The antibody Fv studied here covered a patch of strands and adjoining loops on ureidoglycolate lyase from Paracoccus, where exposed aromatic rings and prolines lay among charged side chains. All structures and binding outcomes below were computed, and none was measured.

Target sequence: MPGTNEMAKMAYDLVAELLSVERCSGYCDLLAQQGDTAYSRDPRENARLVIEIISAPPADPADAIFRMERHPTSAQAFIPLDDGDYLIVMCRSDAGDRPDLQDLRALIVPSNTAIQYRPGIWHVPMQTVSDPGRFCVVTNKAGTPDDCEWAETEPFTVHPKPYLKRA

Starting Fv: VH: EVQLVESGGGLVQPGGSLRLSCAASGYTFTDYVMNWVRQAPGKGLEWVGRINVEFDFKQYSGKFKGRFTISADTSKNTAYLQMNSLRAEDTAVYYCARRTRLRGLPLDVWGQGTLVTVSS VL: DIQMTQSPSSLSASVGDRVTITCRSSQSIYYSGSSNFFEWYQQKPGKAPKLLIYKASFLESGVPSRFSGSGSGTDFTLTISSLQPEDFATYYCFQDFFTRYTFGQGTKVEIK

Structure prediction before any mutation:
């Protein structure tokens, strides 16, 4: 019977939640109000602060996510440059130093709020909710392969705007 | 040490079927993603598909979806490419290549390839 | 799908020459704030491809330092600083941005 070994294992089908300080605690810093600060230090002596502009596509809930990345020694800040909500998907490591999908969180962030991932937090590449958007990204990089690590995961989906239950 | 050995290639008539094997050794089979890549004579490399062996998660180039099926048998440390409804343009050397699951993600180990010839 | 276009399709060069091969993607493959999932492979006739460079710019272990990779986003370059006899081969770029995996068409480097 074709299909038994071909079926994707969909362990998780998440609906993104609205941002809150509680939901980010331990994963990322929020920068929303005057005076909010976040710090970044990379212990590698050859690391340098890199500031760059990226374009992020909107999330497509029809596409399974099966990879996550982390920056083991650097924080990574994302400062939105365009209007529109964006989506962050993140988790801590499990005992095997792989993404812990039982710790997976998906949050919708308004464009007036920047975030900074803490070092070592697994996350999905930046996506917006509706329209593509630009971000200023701040990360320390040494120019070596350990700037960024990737892991294949069990496939999962995230439902941002069309499936978010609102009144 | 780390080795991938393809087998099962040969001559087959159009419309026929063939199953290729990729026997893996020297590493933990379930920790890696196995890819299939083909190369028609005198042509470039073409990605066919992959299987994340740990999660039994398969992905295919749209060109081959529906005719080609990728699978793995963890008890034999072997990945398979089942090819059905073969056409002359499927004539190629078929390679398996593994991809690391953490850090880097390149196709770091390749097999020697197995030739499939689809001809009347 | 993301198309990868190599230039040139072939070139003739002499031992000692500096050789530059380019690869252009049809859309940016810079993975948001991270790395380019972009690789260079070398293939000699009758042999399997061999990884040279991953993440656009990092040399695989055992690859001579005369090989280098650069670029980001859409435009990528492989440079061989001083061509050696063993470098006459076909070179392929490869991208792995999300689920769309694509090789370039190849660049054949031949002796002049």
């Amino acid at each position: 019977m074709p299909g038994t070994n071909e079926m994707a294992k969909m362990a998780y089908d998440l609906v993104a939640e609205l941002l809150s300080v509680e939901r980010c605690s331990g994963y990322c810093d929020l920068l929303a109000q005057q005076g909010d600060t976040a710090y970044s230090r990379d212990p590698r002596e050859n690391a340098r602060l890199v500031i760059e502009i990226i374009s992020a596509p909107p999330a497509d809930p029809a596409d399974a996510i099966f990879r996550m990345e982390r920056h083991p020694t650097s924080a990574q800040a994302f400062i939105p440059l365009d209007d529109g909500d964006y989506l962050i998907v993140m988790c801590r490591s499990d005992a095997g130093d792989r993404p812990d999908l039982q710790d997976l969180r998906a949050l919708i962030v308004p464009s007036n709020t920047a975030i900074q991932y803490r070092p070592g937090i697994w996350h999905v590449p930046m996506q917006t909710v509706s329209d593509p958007g630009r971000f200023c990204v701040v990360t320390n990089k040494a120019g070596t392969p350990d700037d960024c690590e990737w892991a294949e995961t069990e496939p999962f989906t995230v439902h941002p705007k069309p499936y978010l239950k609102r009144a | 040490e780390v080795q991938l050995v393809e087998s099962g290639g040969g001559l087959v008539q159009p419309g026929g079927s063939l199953r290729l094997s990729c026997a893996a050794s020297g590493y933990t089979f379930t920790d890696y993603v196995m890819n299939w890549v083909r190369q028609a004579p005198g042509k470039g490399l073409e990605w066919v598909g992959r299987i994340n062996v740990e999660f039994d998660f398969k992905q295919y180039s749209g060109k081959f979806k529906g005719r080609f099926t990728i699978s793995a048998d963890t008890s034999k440390n072997t990945a398979y490419l089942q090819m059905n409804s073969l056409r002359a343009e499927d004539t190629a050397v078929y390679y398996c290549a593994r991809r690391t699951r953490l850090r880097g993600l390149p196709l770091d180990v390749w097999g020697q390839g197995t030739l499939v010839t689809v001809s009347s | 799908d993301i198309q990868m276009t190599q230039s040139p399709s072939s070139l003739s060069a002499s031992v000692g020459d500096r050789v530059t091969i380019t690869c252009r993607s049809s859309q940016s493959i810079y993975y948001s704030g991270s790395s380019n999932f972009f690789e260079w492979y070398q293939q000699k006739p009758g042999k399997a491809p061999k990884l040279l460079i991953y993440k656009a710019s990092f040399l695989e272990s055992g690859v001579p330092s005369r090989f280098s990779g650069s670029g980001s986003g859409t435009d990528f370059t492989l440079t061989i600083s001083s061509l050696q006899p063993e470098d006459f081969a076909t070179y392929y770029c490869f991208q792995d941005f999300f689920t769309r995996y694509t090789f370039g068409q190849g660049t054949k480097v031949e002796i002049k």

Numbering is sequential along each chain. Binder residues carry H: (heavy) or L: (light), and target residues have no prefix. At the start, CDR-H3 ran along the target strand bearing Trp150 and Glu152, CDR-H2 covered Phe66, CDR-L2 lay over Pro145, and CDR-L3 met Arg67. Each design was made from the best one so far, the parent.

## Design 1

This design put lysine in place of H:Arg101, valine in place of L:Tyr31 and tryptophan in place of L:Ser35. The arginine had paired backbones with Glu152, the tyrosine had rested on Pro125 and Trp150, and the serine had grazed Cys148. The result ranked far lower and was discarded. It could not be placed reliably on the target, so no contacts explained the drop.

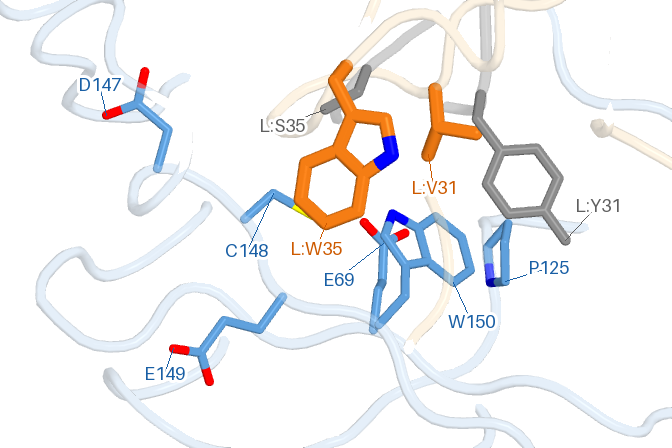
Valine at L:31 and tryptophan at L:35 are overlaid on the parent's pose near Pro125 and Trp150, with old side chains gray, new ones orange and target residues blue. Here and below, any dashes link polar atoms that lie close in one sampled model; the text goes by what most predictions agree on, which may be fewer bonds.

## Design 2

Phenylalanine went in place of L:Tyr101, a CDR-L3 residue hydrogen-bonded to Arg67. The design was predicted to bind better and became the parent. The ring now lay against Phe66 and Arg67, suggesting that nonpolar packing suited this spot more than a hydroxyl did.

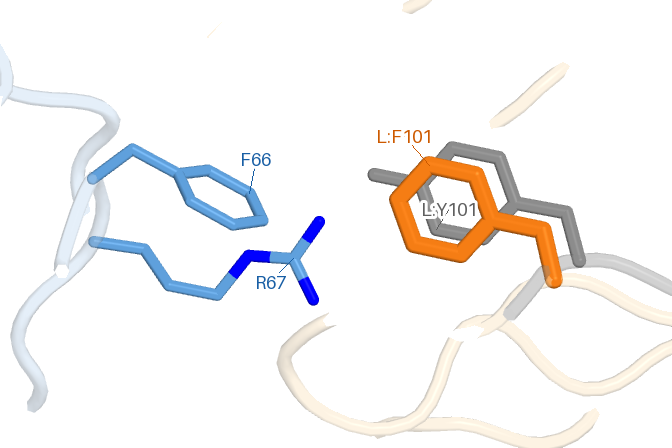
Phenylalanine replaces L:Tyr101 beside Phe66 and Arg67.

## Design 3

Tyrosines came in place of L:Ser32 and L:Asn36, with serine in place of L:Phe98. L:Ser32 had hydrogen-bonded to Glu69, Gln76 and Met126, the asparagine had brushed Cys148, and the phenylalanine had contacted Ile65. Predicted binding was far worse, and the parent stayed. No dependable pose emerged to show why.

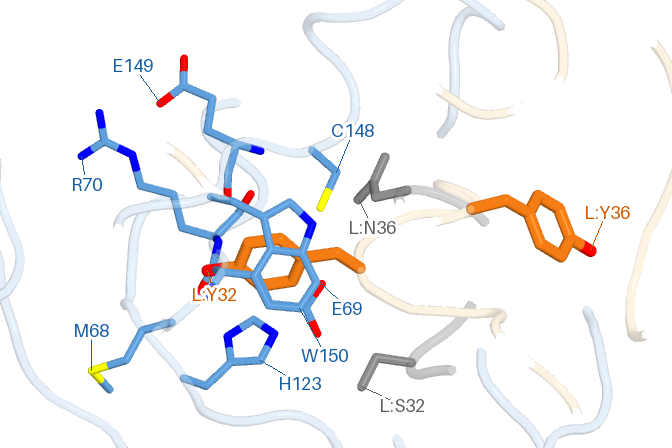
Tyrosines at L:32 and L:36 are overlaid on the parent's pose near Glu69 and Cys148.

## Design 4

Tyrosine was tried in place of H:Phe57, which lay against Phe66 and Pro155. The design ranked about level with the parent and was not kept. The new ring held the same partners, so the hydroxyl apparently added little.

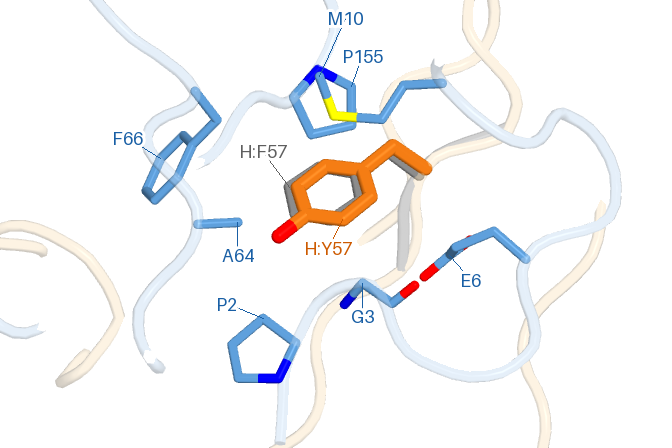
Tyrosine replaces H:Phe57 near Phe66 and Pro155.

## Design 5

Serine went in place of L:Tyr54, a framework residue resting on Pro145. The mutation was computed to be unfavorable and was dropped. Serine made no lasting target contact, and neighboring L:Lys55 lost its hydrogen bond to the Pro145 backbone. The ring had probably both covered the proline and steadied that bond.

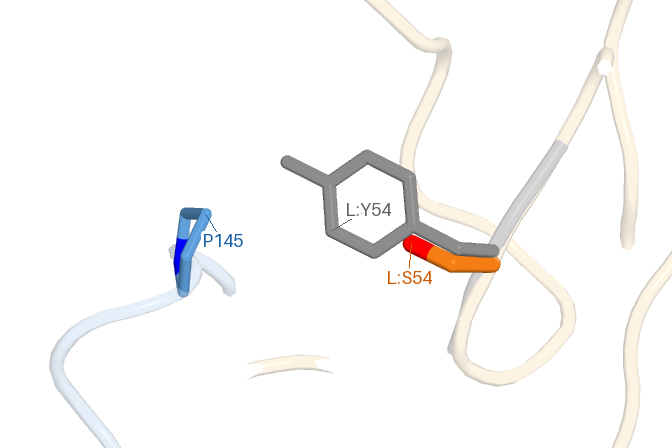
Serine replaces L:Tyr54 near Pro145.

## Design 6

This design combined methionine in place of H:Arg101, glycine in place of H:Arg103 and aspartate in place of L:Tyr30. H:Arg101 had held Glu152 while sitting close to Arg98, H:Arg103 had only skimmed Trp150 in this parent, and the tyrosine had hydrogen-bonded to Glu52. The combination ranked higher and became the parent.

Methionine preserved the packing and backbone hydrogen bond with Glu152, and glycine paired backbones with Trp150. Aspartate found no regular partner. Relief of repulsion from Arg98 plausibly helped, although no mutation was tested alone.

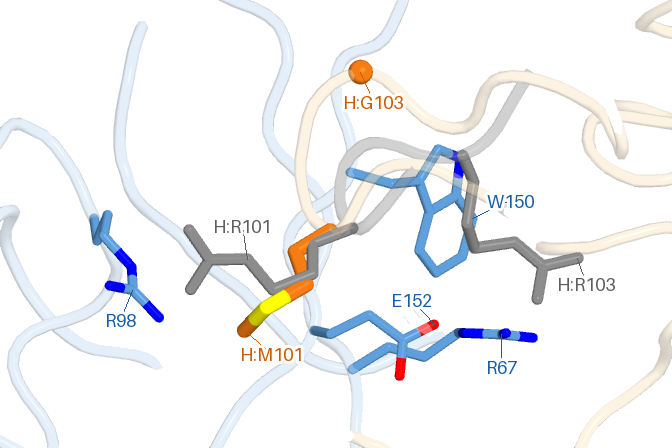
Methionine at H:101 and glycine at H:103 appear with Arg98, Trp150 and Glu152.

## Design 7

The mutations were glutamine in place of H:Asp56, leucine in place of L:Ser32 and valine in place of L:Tyr54. The aspartate had grazed Lys9, the serine had touched Phe78, and the tyrosine had covered Pro145. This design was predicted to bind worse and was set aside. Leucine reached Ile54, but neither glutamine nor valine held the target. Uncovering Pro145 may have contributed, as in Design 5.

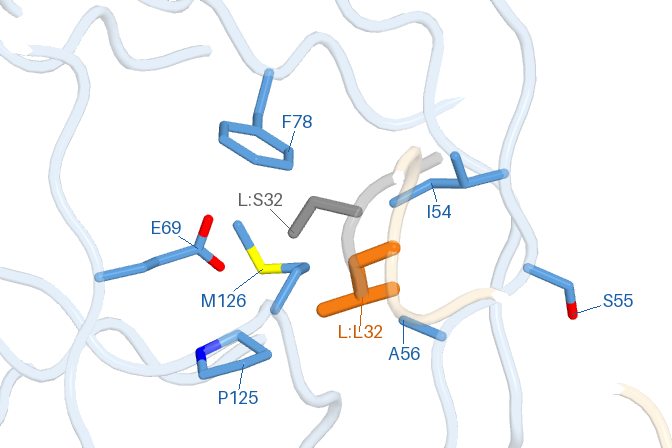
Leucine replaces L:Ser32 near Ile54 and Phe78.

## Design 8

Isoleucine went in place of H:Leu102, leucine in place of H:Gly103 and arginine in place of L:Ser32. The old residues had touched Ala151, the Trp150 backbone and Phe78, respectively. The design ranked lower, leaving the parent unchanged. Leucine kept the backbone bond and reached Glu149, but isoleucine only brushed Trp150 and Ala151, and arginine scarcely met Glu69. Looser packing at those last positions was one possible cause.

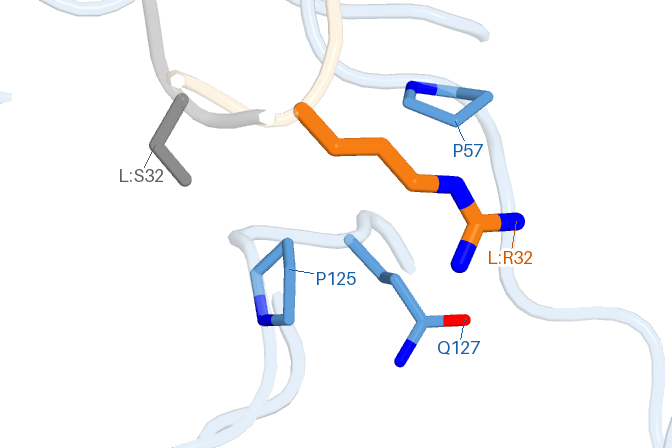
Arginine replaces L:Ser32 near Pro125 and Gln127, with the parent overlaid on the new pose.

## Design 9

Alanine was put in place of L:Ser32, which lay against Phe78. Predicted binding was essentially unchanged, and serine stayed. Alanine lightly touched Glu52, Ile54 and Gln76. The serine hydroxyl therefore seemed dispensable in this parent.

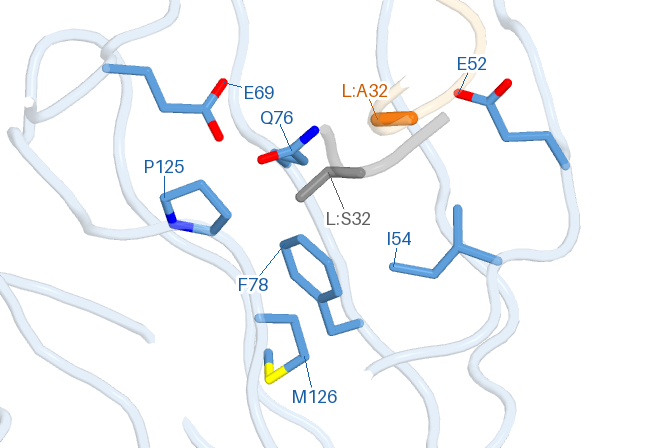
Alanine replaces L:Ser32 among Glu52, Ile54, Gln76 and Phe78.

## Design 10

This design carried tyrosine in place of H:Phe55, methionine in place of L:Tyr31 and glutamine in place of L:Ser34. H:Phe55 had covered Thr153 and Glu154, L:Tyr31 had covered Pro125 and Trp150, and L:Ser34 had grazed Lys141. It ranked about the same and was not adopted.

The new tyrosine added a hydrogen bond to Arg98, methionine exchanged Trp150 for Pro57, and glutamine leaned on Lys141. Gains and losses may have canceled.

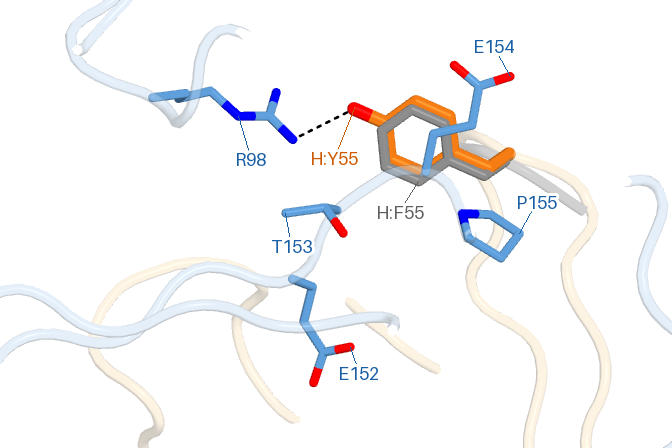
Tyrosine replaces H:Phe55 beside Arg98, Thr153 and Glu154.

## Design 11

Isoleucine came in place of H:Val53, glutamate in place of H:Gly104 and tyrosine in place of L:Ser32. The valine had lacked a regular target partner, the glycine had skimmed Trp150, and the serine had touched Phe78. The set was computed to be neutral, so the parent remained.

Isoleucine stayed clear of the target, and glutamate met Pro145. Tyrosine settled among Ile54, Phe78, Pro125 and Met126, bonding to the Met126 backbone. A large ring could evidently fit here, though the added contacts did not lift the ranking.

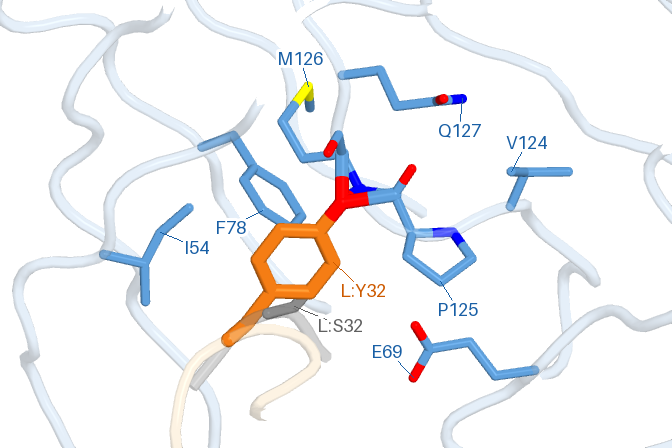
Tyrosine replaces L:Ser32 among Ile54, Phe78, Pro125 and Met126.

## Design 12

Phenylalanine went in place of H:Leu102, serine in place of L:Gly33 and leucine in place of L:Phe37. H:Leu102 had rested on Ala151, L:Gly33 had brushed Glu52, Ile54 and Lys141, and L:Phe37 had contacted Arg67 and Trp150. The design was predicted to bind better and became the parent.

The new phenylalanine spread across Arg98, Trp122 and Glu149. Serine hydrogen-bonded to Glu52 and Gln76, touched Val137 and bonded to Lys141 through its backbone, while leucine kept the old partners. A ring beside an arginine and a tryptophan, together with a small hydroxyl among polar groups, may have outweighed the loss of the salt bridge between H:Glu54 and Arg98.

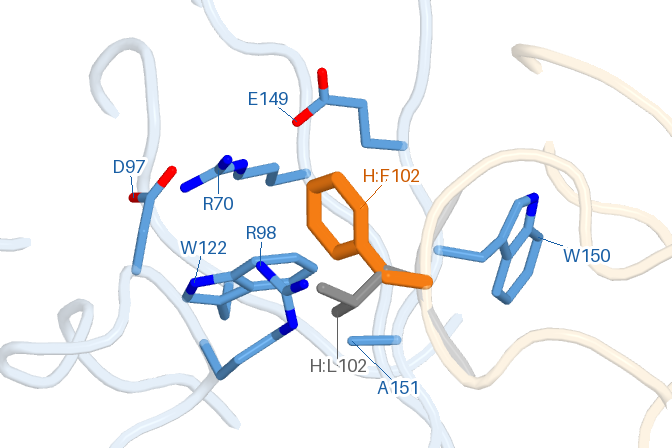
Phenylalanine replaces H:Leu102 near Arg98, Trp122 and Glu149.

## Design 13

Arginine was tried in place of L:Asp96, which held Arg67 through a salt bridge and a backbone hydrogen bond. The mutation was computed to be highly unfavorable and was rejected. The pose was too uncertain to read, but reversing the charge probably turned attraction to Arg67 into repulsion.

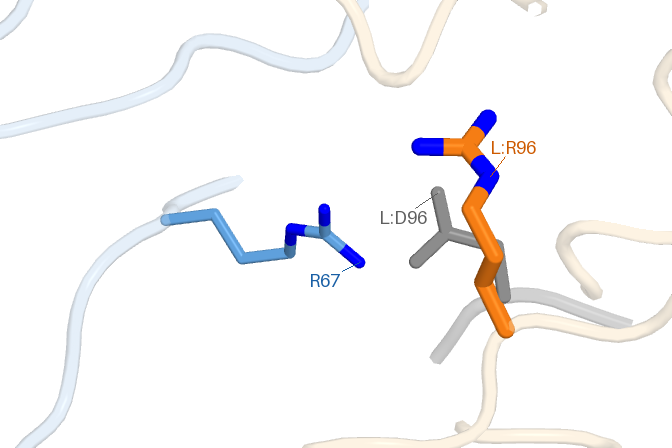
Arginine at L:96 is overlaid on the parent's pose beside Arg67.

## Design 14

Isoleucine went in place of L:Leu37, which contacted Arg67 and Trp150. The ranking hardly moved, and leucine was retained. Isoleucine touched the same residues, and H:Leu105 gained contact with Arg67. The site appeared to accept either hydrophobic shape.

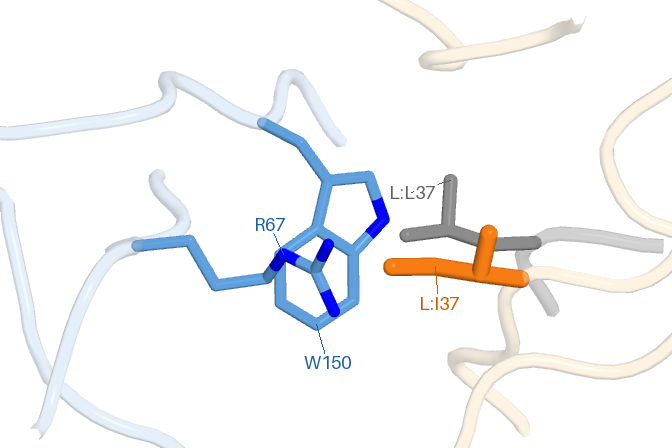
Isoleucine replaces L:Leu37 beside Arg67 and Trp150.

## Design 15

This design put methionine in place of H:Gly103 and tyrosines in place of L:Phe58 and L:Asp96. The glycine had paired with the Trp150 backbone, the phenylalanine had covered Gly143 through Pro145, and the aspartate had formed the Arg67 salt bridge. It ranked lower and was discarded.

Methionine added packing against Phe66, Arg67, Trp150 and Glu152, and L:Tyr58 bonded to the Gly143 and Thr144 backbones. L:Tyr96 kept the backbone bond to Arg67 but lost the salt bridge, which may have mattered more than those gains.

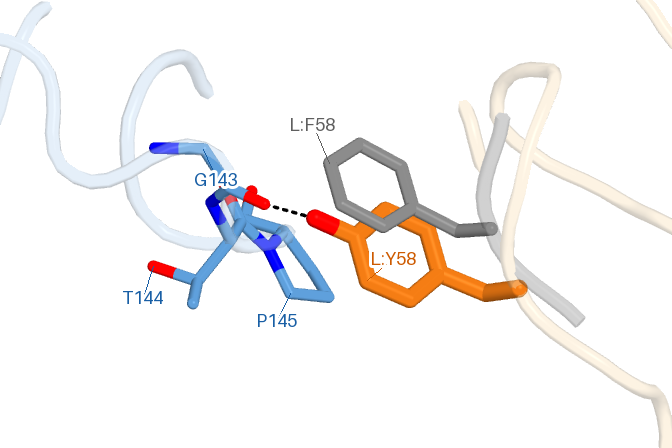
Tyrosine replaces L:Phe58 beside Gly143, Thr144 and Pro145.

## Design 16

Aspartate came in place of H:Asn52, tyrosine in place of H:Gly103 and valine in place of L:Phe58. The asparagine had grazed Glu152 and Thr153, the glycine had bonded to Trp150, and the phenylalanine had covered Gly143 through Pro145. The design was predicted to bind far worse and was not kept.

Aspartate sat near the similarly charged Glu152, and L:Asp30 now approached Glu52. Tyrosine kept the backbone bond and touched Glu149, while valine reached only Pro145. Repulsion and reduced loop coverage were plausible causes.

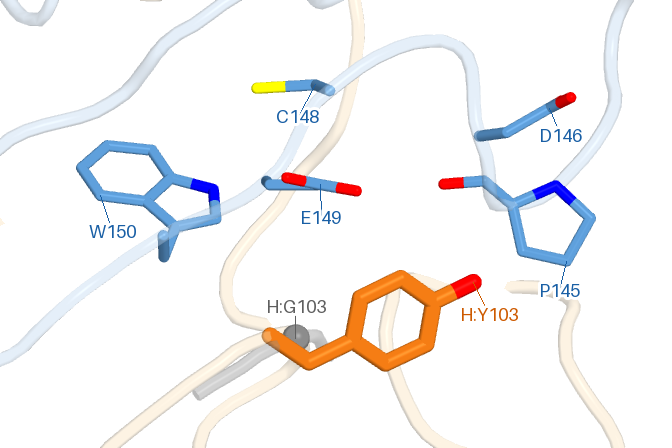
Tyrosine replaces H:Gly103 near Glu149 and Trp150.

## What the predictions favored

Design 12 was the best overall and ranked far higher than the start. It carried L:Phe101 from Design 2, then H:Met101, H:Gly103 and L:Asp30 from Design 6, and its own H:Phe102, L:Ser33 and L:Leu37.

Final Fv: VH: EVQLVESGGGLVQPGGSLRLSCAASGYTFTDYVMNWVRQAPGKGLEWVGRINVEFDFKQYSGKFKGRFTISADTSKNTAYLQMNSLRAEDTAVYYCARRTMFGGLPLDVWGQGTLVTVSS VL: DIQMTQSPSSLSASVGDRVTITCRSSQSIDYSSSSNLFEWYQQKPGKAPKLLIYKASFLESGVPSRFSGSGSGTDFTLTISSLQPEDFATYYCFQDFFTRFTFGQGTKVEIK

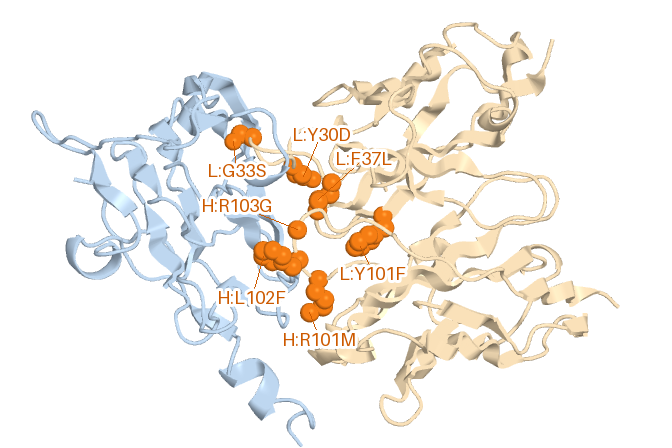
The final complex shows the target in pale blue, the binder in pale orange and the mutated side chains as orange spheres.

The predictions favored a CDR-H3 that paired backbones with Trp150 and Glu152, with an uncharged side chain at H:101, an aromatic ring at H:102 and glycine at H:103. In CDR-L1, a small hydroxyl at L:33 reached Glu52 and Gln76. These residues all arrived in groups, so their individual worth remained uncertain.

Salt bridges from L:Asp96 to Arg67 and from H:Arg50 to Glu152 persisted from the start. Around them, the best model placed rings at L:101 and H:57 against Phe66, at H:55 along Thr153 through Pro155, and at L:58 over the Pro145 region, with an aliphatic side chain at L:37 against Trp150.

The clearest things to avoid were a positive charge at L:96 and a small residue in place of L:Tyr54, although that ring was not among the final model's main contacts. With less certainty, the predictions also disfavored bulk at H:103, an acid at H:52 and a smaller side chain at L:58.